The target is a DUF5753 domain-containing protein from Actinomycetes, possibly just one domain of it: MTQHGAGEQLVVLAAAGATSITCFSGVTIPVLLRTECYAKALTRALGFAPTPDLRQDGVLPRCVFFIHEYALQTVVGGNRLMEDQVLHLLFHASSIRVVPASAGGAAAVGLDYALIQYEHEPPLVYLANWTLASDAPTVERAVHIFQRMHAVALDNERSRDVLMEYVAVYDR

The starting design is an 84-residue minibinder: EDYEHNELRLEINPDGTVEPDVRLKASLEPEIRESAERIVSVFARYIEQLLKAGEPSKAERKIDDLVKVIKLLVPDIEIEVVYN

Computed backbone of the complex, before any changes:
């Protein structure tokens, strides 16, 4: 049985030494982009034990965050918290590509994925079952999923516009 | 291999190399085992990079982060960090 609360922290650890990360987030904000308040509220909402506060050293690898519009729509902790969270996403907008809800079944994987690459280690895949895998079939599947995301996601400029719209939504 | 206890030993050497030794019970779920083994391996390489860059305080804090996450993943694991 996968230990709840540990899973997403694996992504935080794996990111520290990575040269690049490509992520898909279906219904929650990507762990690497969460504000502290969002992360705490989400942990409470899911009934998980408190997770350790892992420090990010401020140097992120090259990242592409495919964020499904549902993650922007799913309220965690209330409107003020969500507004702050989406404002934080805007600070990282050059790394974000929104997958619009209109993408439908093409983006209906429903599961979070991350492909994490290193200079001197084989790539790792983070799976929504909160584990890491490195076998060739799993890596190939992740690559295929991200090729699909690339085809359906908005470009960075239009993604920024969507993020700005959600800030306005939560500014009420 | 099958071990009686879940253990992680992380040796930090004076030349800045990091030698992990992960010993896990056969009864541990395969996905958990793979996650633990893989994260320790990639993170050990990251700690080496920090040490070689002259950042031992940061390396120590990052080792603490690894220990915290590994204990969440494998709650009964015994962890020993050894500075040689």
């Amino acid at each position: 049985m996968t230990q709840h609360g540990a899973g997403e922290q694996l992504v935080v650890l794996a990111a520290a030494g990575a040269t690049s990360i490509t992520c898909f987030s279906g219904v929650t904000i990507p762990v690497l982009l969460r504000t502290e308040c969002y992360a705490k509220a989400l942990t409470r909402a899911l009934g998980f034990a408190p997770t350790p506060d892992l420090r990010q050293d401020g140097v992120l690898p090259r990242c592409v965050f495919f964020i499904h519009e549902y993650a922007l729509q799913t309220v965690v902790g209330g409107n003020r918290l969500m507004e702050d969270q989406v404002l934080h996403l805007l600070f990282h907008a050059s790394s974000i590509r929104v997958v619009p809800a209109s993408a439908g079944g093409a983006a209906a994987v429903g599961l979070d994925y991350a492909l994490i690459q290193y200079e001197h280690e084989p790539p790792l895949v983070y799976l929504a079952n909160w584990t890491l895998a490195s076998d060739a079939p799993t890596v190939e599947r992740a690559v295929h999923i991200f090729q699909r995301m690339h085809a359906v996601a908005l470009d960075n400029e239009r993604s920024r516009d969507v993020l700005m719209e959600y800030v306005a939504v939560y500014d009420r | 291999e099958d071990y009686e206890h879940n253990e992680l030993r992380l040796e930090i050497n004076p030349d800045g190399t990091v030698e992990p030794d992960v010993r896990l019970k056969a009864s541990l779920e395969p996905e958990i085992r793979e996650s633990a083994e893989r994260i320790v391996s990639v993170f050990a390489r990251y700690i080496e990079q920090l040490l070689k860059a002259g950042e031992p305080s940061k390396a120590e804090r990052k080792i603490d982060d690894l220990v915290k996450v590994i204990k969440l993943l494998v709650p009964d694991i015994e962890i020993e960090v050894v500075y040689n």

The site combines a target helix (Leu10, Leu13, Ala14, Ala16, Gly17), strand residues Leu124, Thr131 and Leu132, and loops carrying Pro52 to Asp57 and Glu121. The binder's first helix lies across the helix and strands, while its second runs along the Pro52 loop. All structures here are modeled, so read every effect on binding as a prediction rather than a measurement. Each candidate is built on the best design so far, the reference.

With Q49R, the binder is expected to bind less tightly. Gln49, on the first helix, has no stable target contact, whereas arginine forms a salt bridge with target Glu121. However, binder Arg38 leaves target Leu124, and binder Lys62 loses its hydrogen bond to the target's Arg55 backbone. These losses may outweigh the new charge pair.

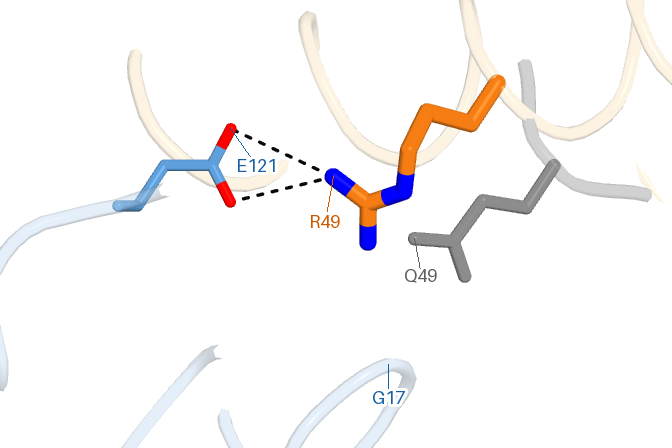
Q49R near target Gly17 and Glu121, with the old side chain gray, the new one orange and target residues blue. The close-ups each come from a single predicted structure, whose polar contacts are dashed; a bond that most other predictions lack is treated as absent in the text.

Our model suggests that E34S+Y46M+L72I greatly hinders recognition. In the reference, Glu34 hydrogen-bonds to target Ser134, Tyr46 covers target Ala16 and Gly17, and Leu72 touches target Ala6 and Pro52. The candidate cannot be placed reliably, so its new contacts are unknown and no single edit can be blamed.

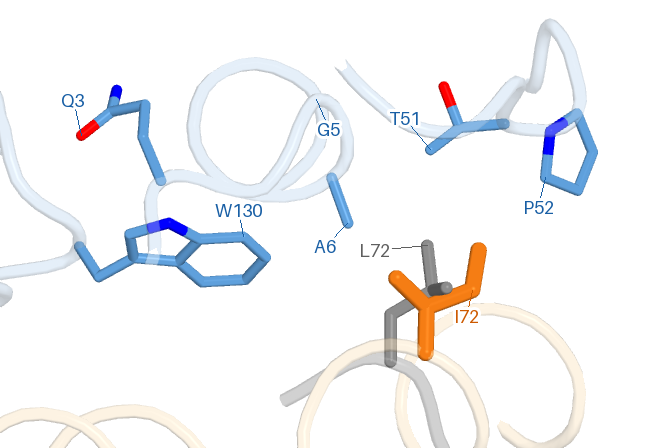
L72I with target Ala6, Pro52 and Trp130.

Relative to the reference, Y46L alone probably binds far worse, and no dependable complex emerges. Target Ala16 and Gly17 offer a nearly flat patch of helix. An aromatic ring can plausibly lie across it in a way that shorter, branched leucine cannot.

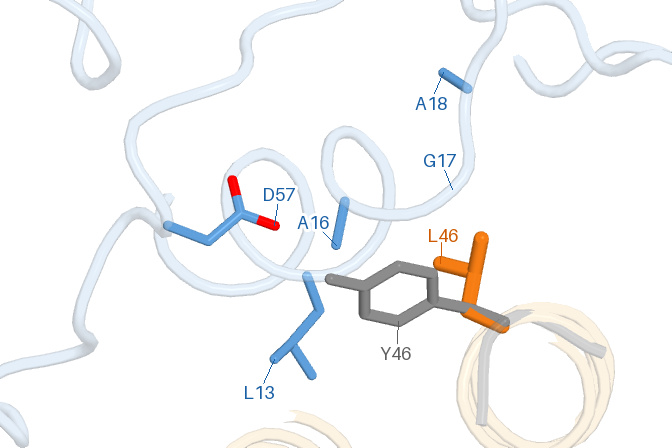
Y46L overlaid on the reference pose, near target Leu13, Ala16 and Gly17.

For V42I+K62A+L72E, predicted affinity drops steeply. Val42 nestles among target Tyr118, Glu121 and Leu124, where isoleucine could be a squeeze. Ala62 cannot make lysine's hydrogen bond to the target backbone, and Glu72 puts a charge where leucine made nonpolar contacts. With the binding mode unresolved, these effects cannot be separated.

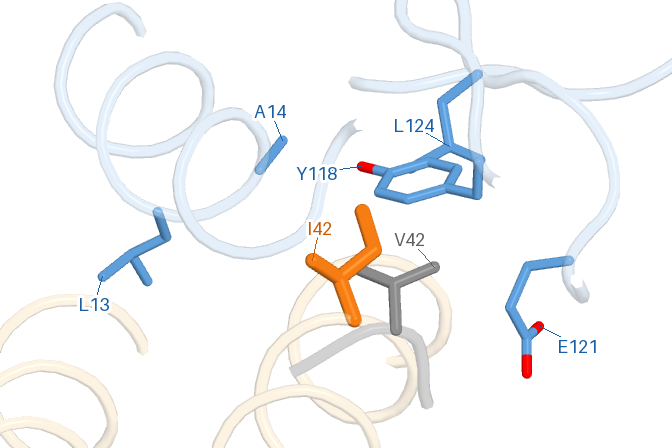
V42I overlaid on the reference pose, among target Tyr118, Glu121 and Leu124.

With E31S+R61K+L72Y, binding is expected to be much weaker. Ser31 shortens a side chain that rests on target Thr131, Lys61 keeps a positive charge at a position near target Arg55, and Tyr72 adds bulk by target Pro52. The model finds no convincing placement, leaving the cause open.

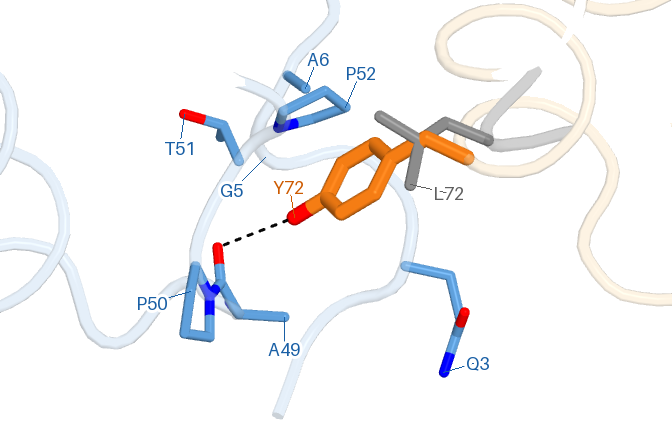
L72Y beside target Ala6, Thr51 and Pro52.

The model suggests that S35E+R38Q+I39L severely impairs recognition, and its docking is uncertain. Ser35 normally hydrogen-bonds to the target's Leu132 backbone, Arg38 pairs with target Glu121, and Ile39 fills the space among target Leu10, Leu13, Ala14 and Leu132. Changing size, charge and branching together may disrupt this closely fitted stretch.

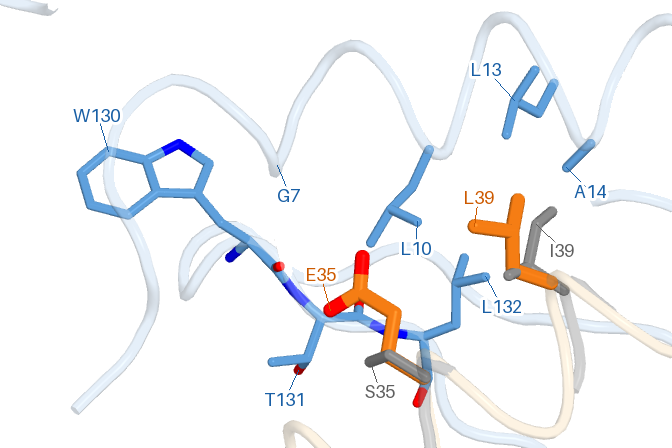
S35E and I39L overlaid on the reference pose, with target Leu10, Leu13, Trp130 and Leu132.

R38N by itself probably binds far worse than the reference, with no trustworthy pose. Arginine supplies both a positive charge for target Glu121 and a long stem to lean against target Leu124. Short, neutral asparagine is unlikely to do either job.

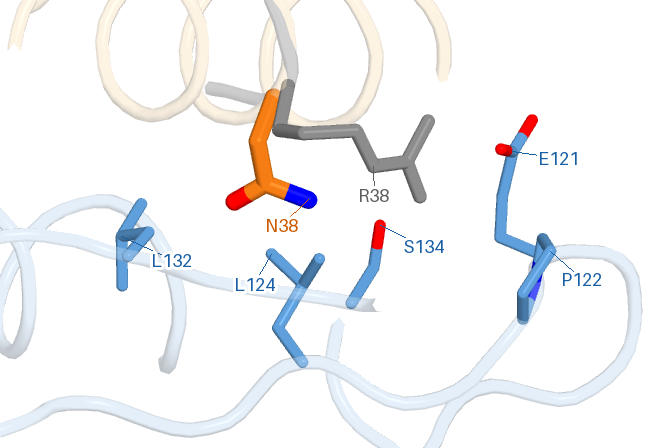
R38N overlaid on the reference pose, near target Glu121, Leu124 and Ser134.

The affinity forecast for E31L+I39Q+R61E is a large decline. Glu61 would remove the like-charge pairing with target Arg55, and Leu31 makes the position by target Thr131 nonpolar, but Gln39 puts an amide among the target's leucines. That last edit is a reasonable suspect, though the unresolved complex cannot confirm it.

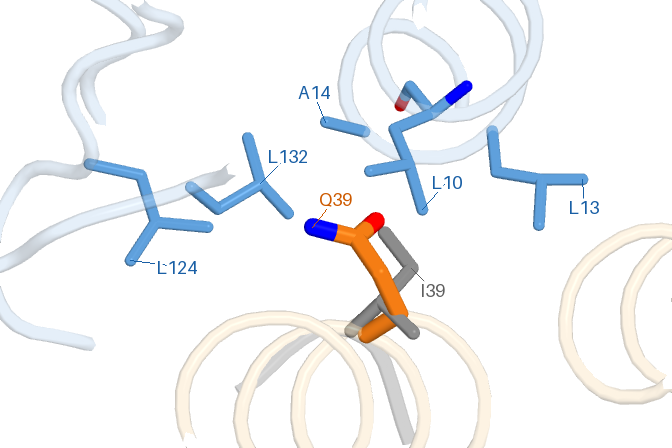
I39Q overlaid on the reference pose, among target Leu10, Leu13, Ala14 and Leu132.

With E31H+L72K+L73M, the binder is expected to bind more tightly. Positions 72 and 73, on the second helix, both give up target Ala6 and reach target Trp130. Lys72 also keeps Pro52 and adds His4 on the target, while Met73 keeps Leu10. His31 only grazes target Asn129 to Thr131, but binder Ile32 now meets Trp130 too. Gathering side chains around this large ring plausibly explains the gain, though no edit is isolated. All three carry forward.

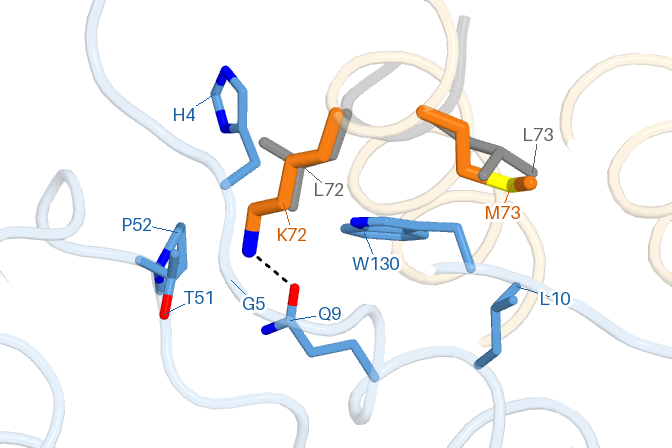
L72K and L73M with target His4, Leu10, Pro52 and Trp130.

Our model suggests that K72E enhances recognition further. Of lysine's target partners, His4, Pro52 and Trp130, glutamate retains only Trp130, and binder Lys62 loses its backbone hydrogen bond, so the contacts do not explain the gain. This becomes the reference. Glu72 also appeared in V42I+K62A+L72E, a reminder that a combination says little about each member.

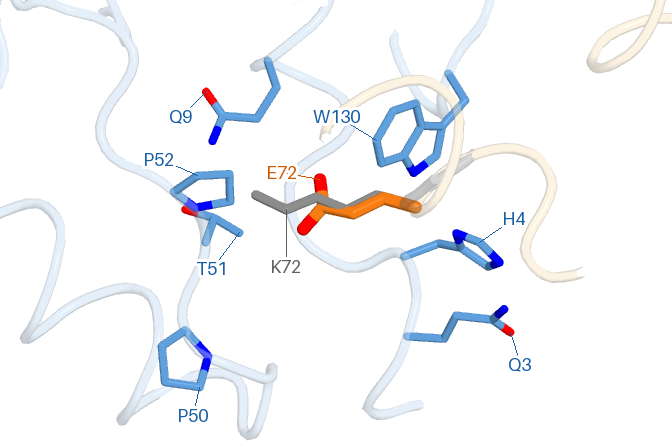
K72E near target His4, Pro52 and Trp130.

Against this reference, S35A+R38Y+R45L probably binds far worse. The edits remove Ser35's hydrogen bonds to the target's Trp130 and Leu132 backbone, Arg38's to target Leu132 and Ser134, and Arg45's contact with target Glu121. The binder shifts to a different pose: Tyr38 meets target Val27, Thr28 and Leu46, Leu45 meets target Ala45, and Ala35 skims target Ala128. The lost polar groups may be what holds the first helix in register.

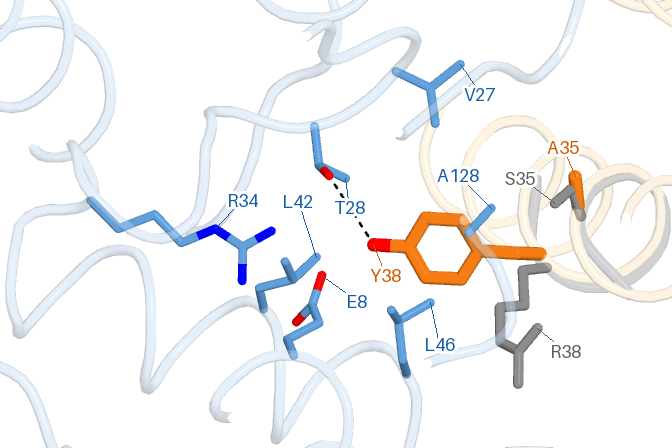
R38Y and S35A near target Val27, Thr28, Leu46 and Ala128, with the previous binder overlaid on the new pose.

For F43T+K58H+K62I, predicted affinity improves. Thr43 keeps phenylalanine's contact with target Leu13 using less bulk. His58 makes only glancing contact with target Asp57, and Ile62 trades a salt bridge to that residue for a light touch on target Leu13 and Ala16. Meanwhile, binder Tyr46 gains a hydrogen bond to the Ala16 backbone and binder Leu66 reaches Leu13. The binder may be settling closer to the target helix, and the three edits are kept as a set.

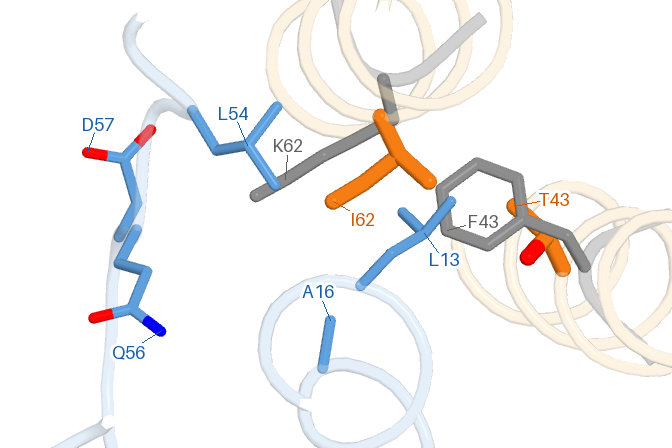
K62I and F43T with target Leu13, Ala16 and Asp57.

With M73F, binding is expected to weaken. Phenylalanine keeps target Leu10 but loses Trp130. Binder Ile32 also leaves that tryptophan, and Ser35 loses its hydrogen bond to the Trp130 backbone. Flexible methionine seems to accommodate the ring better than rigid phenylalanine does.

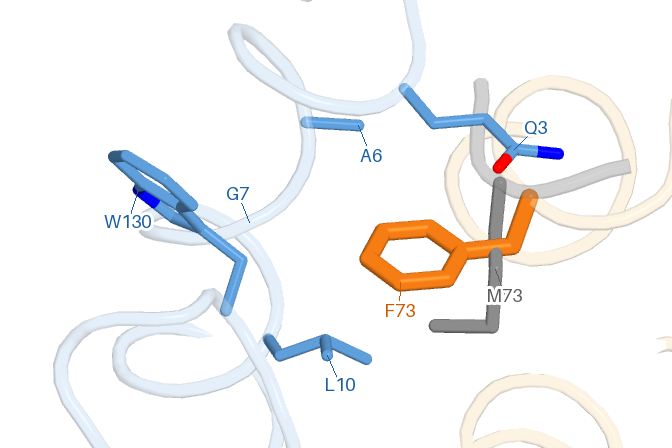
M73F with target Leu10 and Trp130.

The model suggests that I32Y+S35K+K68N strongly hinders recognition. Tyr32 loses isoleucine's hold on target Trp130. Lys35 still bonds to the Trp130 backbone, but no longer to that of Leu132. Asn68 drops lysine's contacts with target Pro52, Leu54 and the Asp53 backbone. Binder Arg38 finds new hydrogen bonds, apparently too little to offset losses on both helices.

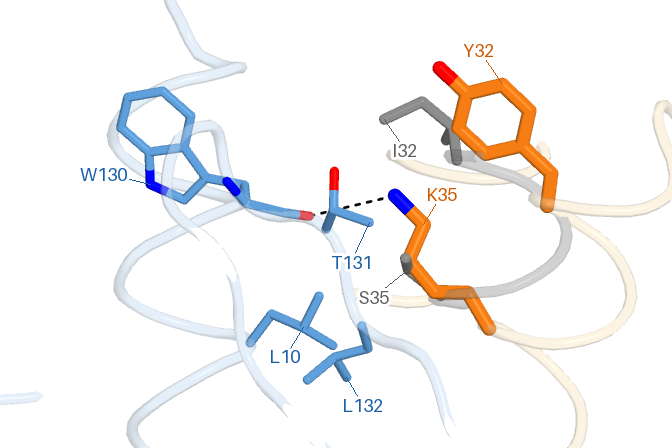
S35K and I32Y beside target Trp130, Thr131 and Leu132.

Relative to the reference, I39Q alone probably binds far worse, and the model cannot settle on a complex. Target Leu10, Leu13, Ala14 and Leu132 form a greasy pocket, where an amide would likely shed water without finding good partners. This edit may likewise be enough to explain the earlier result for E31L+I39Q+R61E.

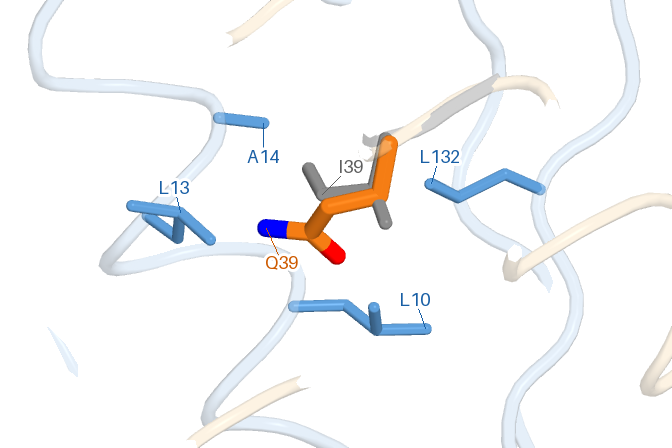
I39Q overlaid on the reference pose, facing target Leu10, Leu13, Ala14 and Leu132.

Predicted affinity for S35Y+D65I+L66M falls sharply. Tyr35 puts a large ring where serine sits snugly against the target strand. Ile65 removes the carboxylate at a position that hydrogen-bonds to the target's Arg55 backbone, and Met66 reshapes a contact with target Leu13. No reliable arrangement is found, so the edits cannot be judged separately.

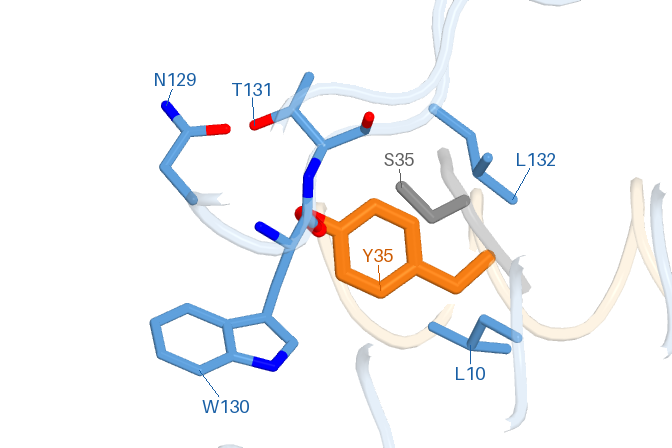
S35Y beside target Trp130, Thr131 and Leu132.

The best design overall carries E31H+F43T+K58H+K62I+L72E+L73M. It is predicted to bind far better than the start, with a confidently modeled interface: EDYEHNELRLEINPDGTVEPDVRLKASLEPHIRESAERIVSVTARYIEQLLKAGEPSHAERIIDDLVKVIKEMVPDIEIEVVYN

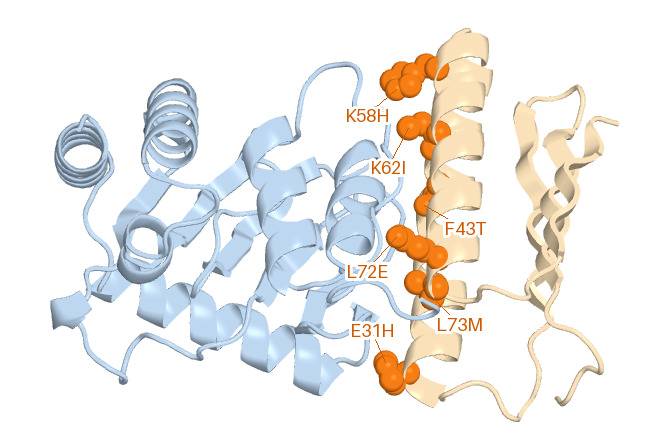
The final complex, with the target pale blue, the binder pale orange and side chains that differ from the start as orange spheres.

The predictions favor a binder with a nonpolar center and well-placed polar edges. Single edits support hydrophobic Ile39 in the target's leucine pocket, aromatic Tyr46 over target Ala16 and Gly17, and long Arg38 by target Leu124. They also favor flexible Met73 against target Trp130 and glutamate over lysine at 72, where the final model shows a hydrogen bond to target His4.

Combined edits suggest, less firmly, keeping small, polar Ser35 against the target strand, Ile32 on target Trp130, compact Val42 by target Tyr118, and Asp65 and Lys68 along the target's Pro52 loop. Binder Thr43, Leu66 and Val69 complete the cover over target Leu13. The models argue against a polar residue at 39, shorter side chains at 38 or 46, phenylalanine at 73, probably bulk at 35, and adding a peripheral salt bridge at the expense of existing contacts.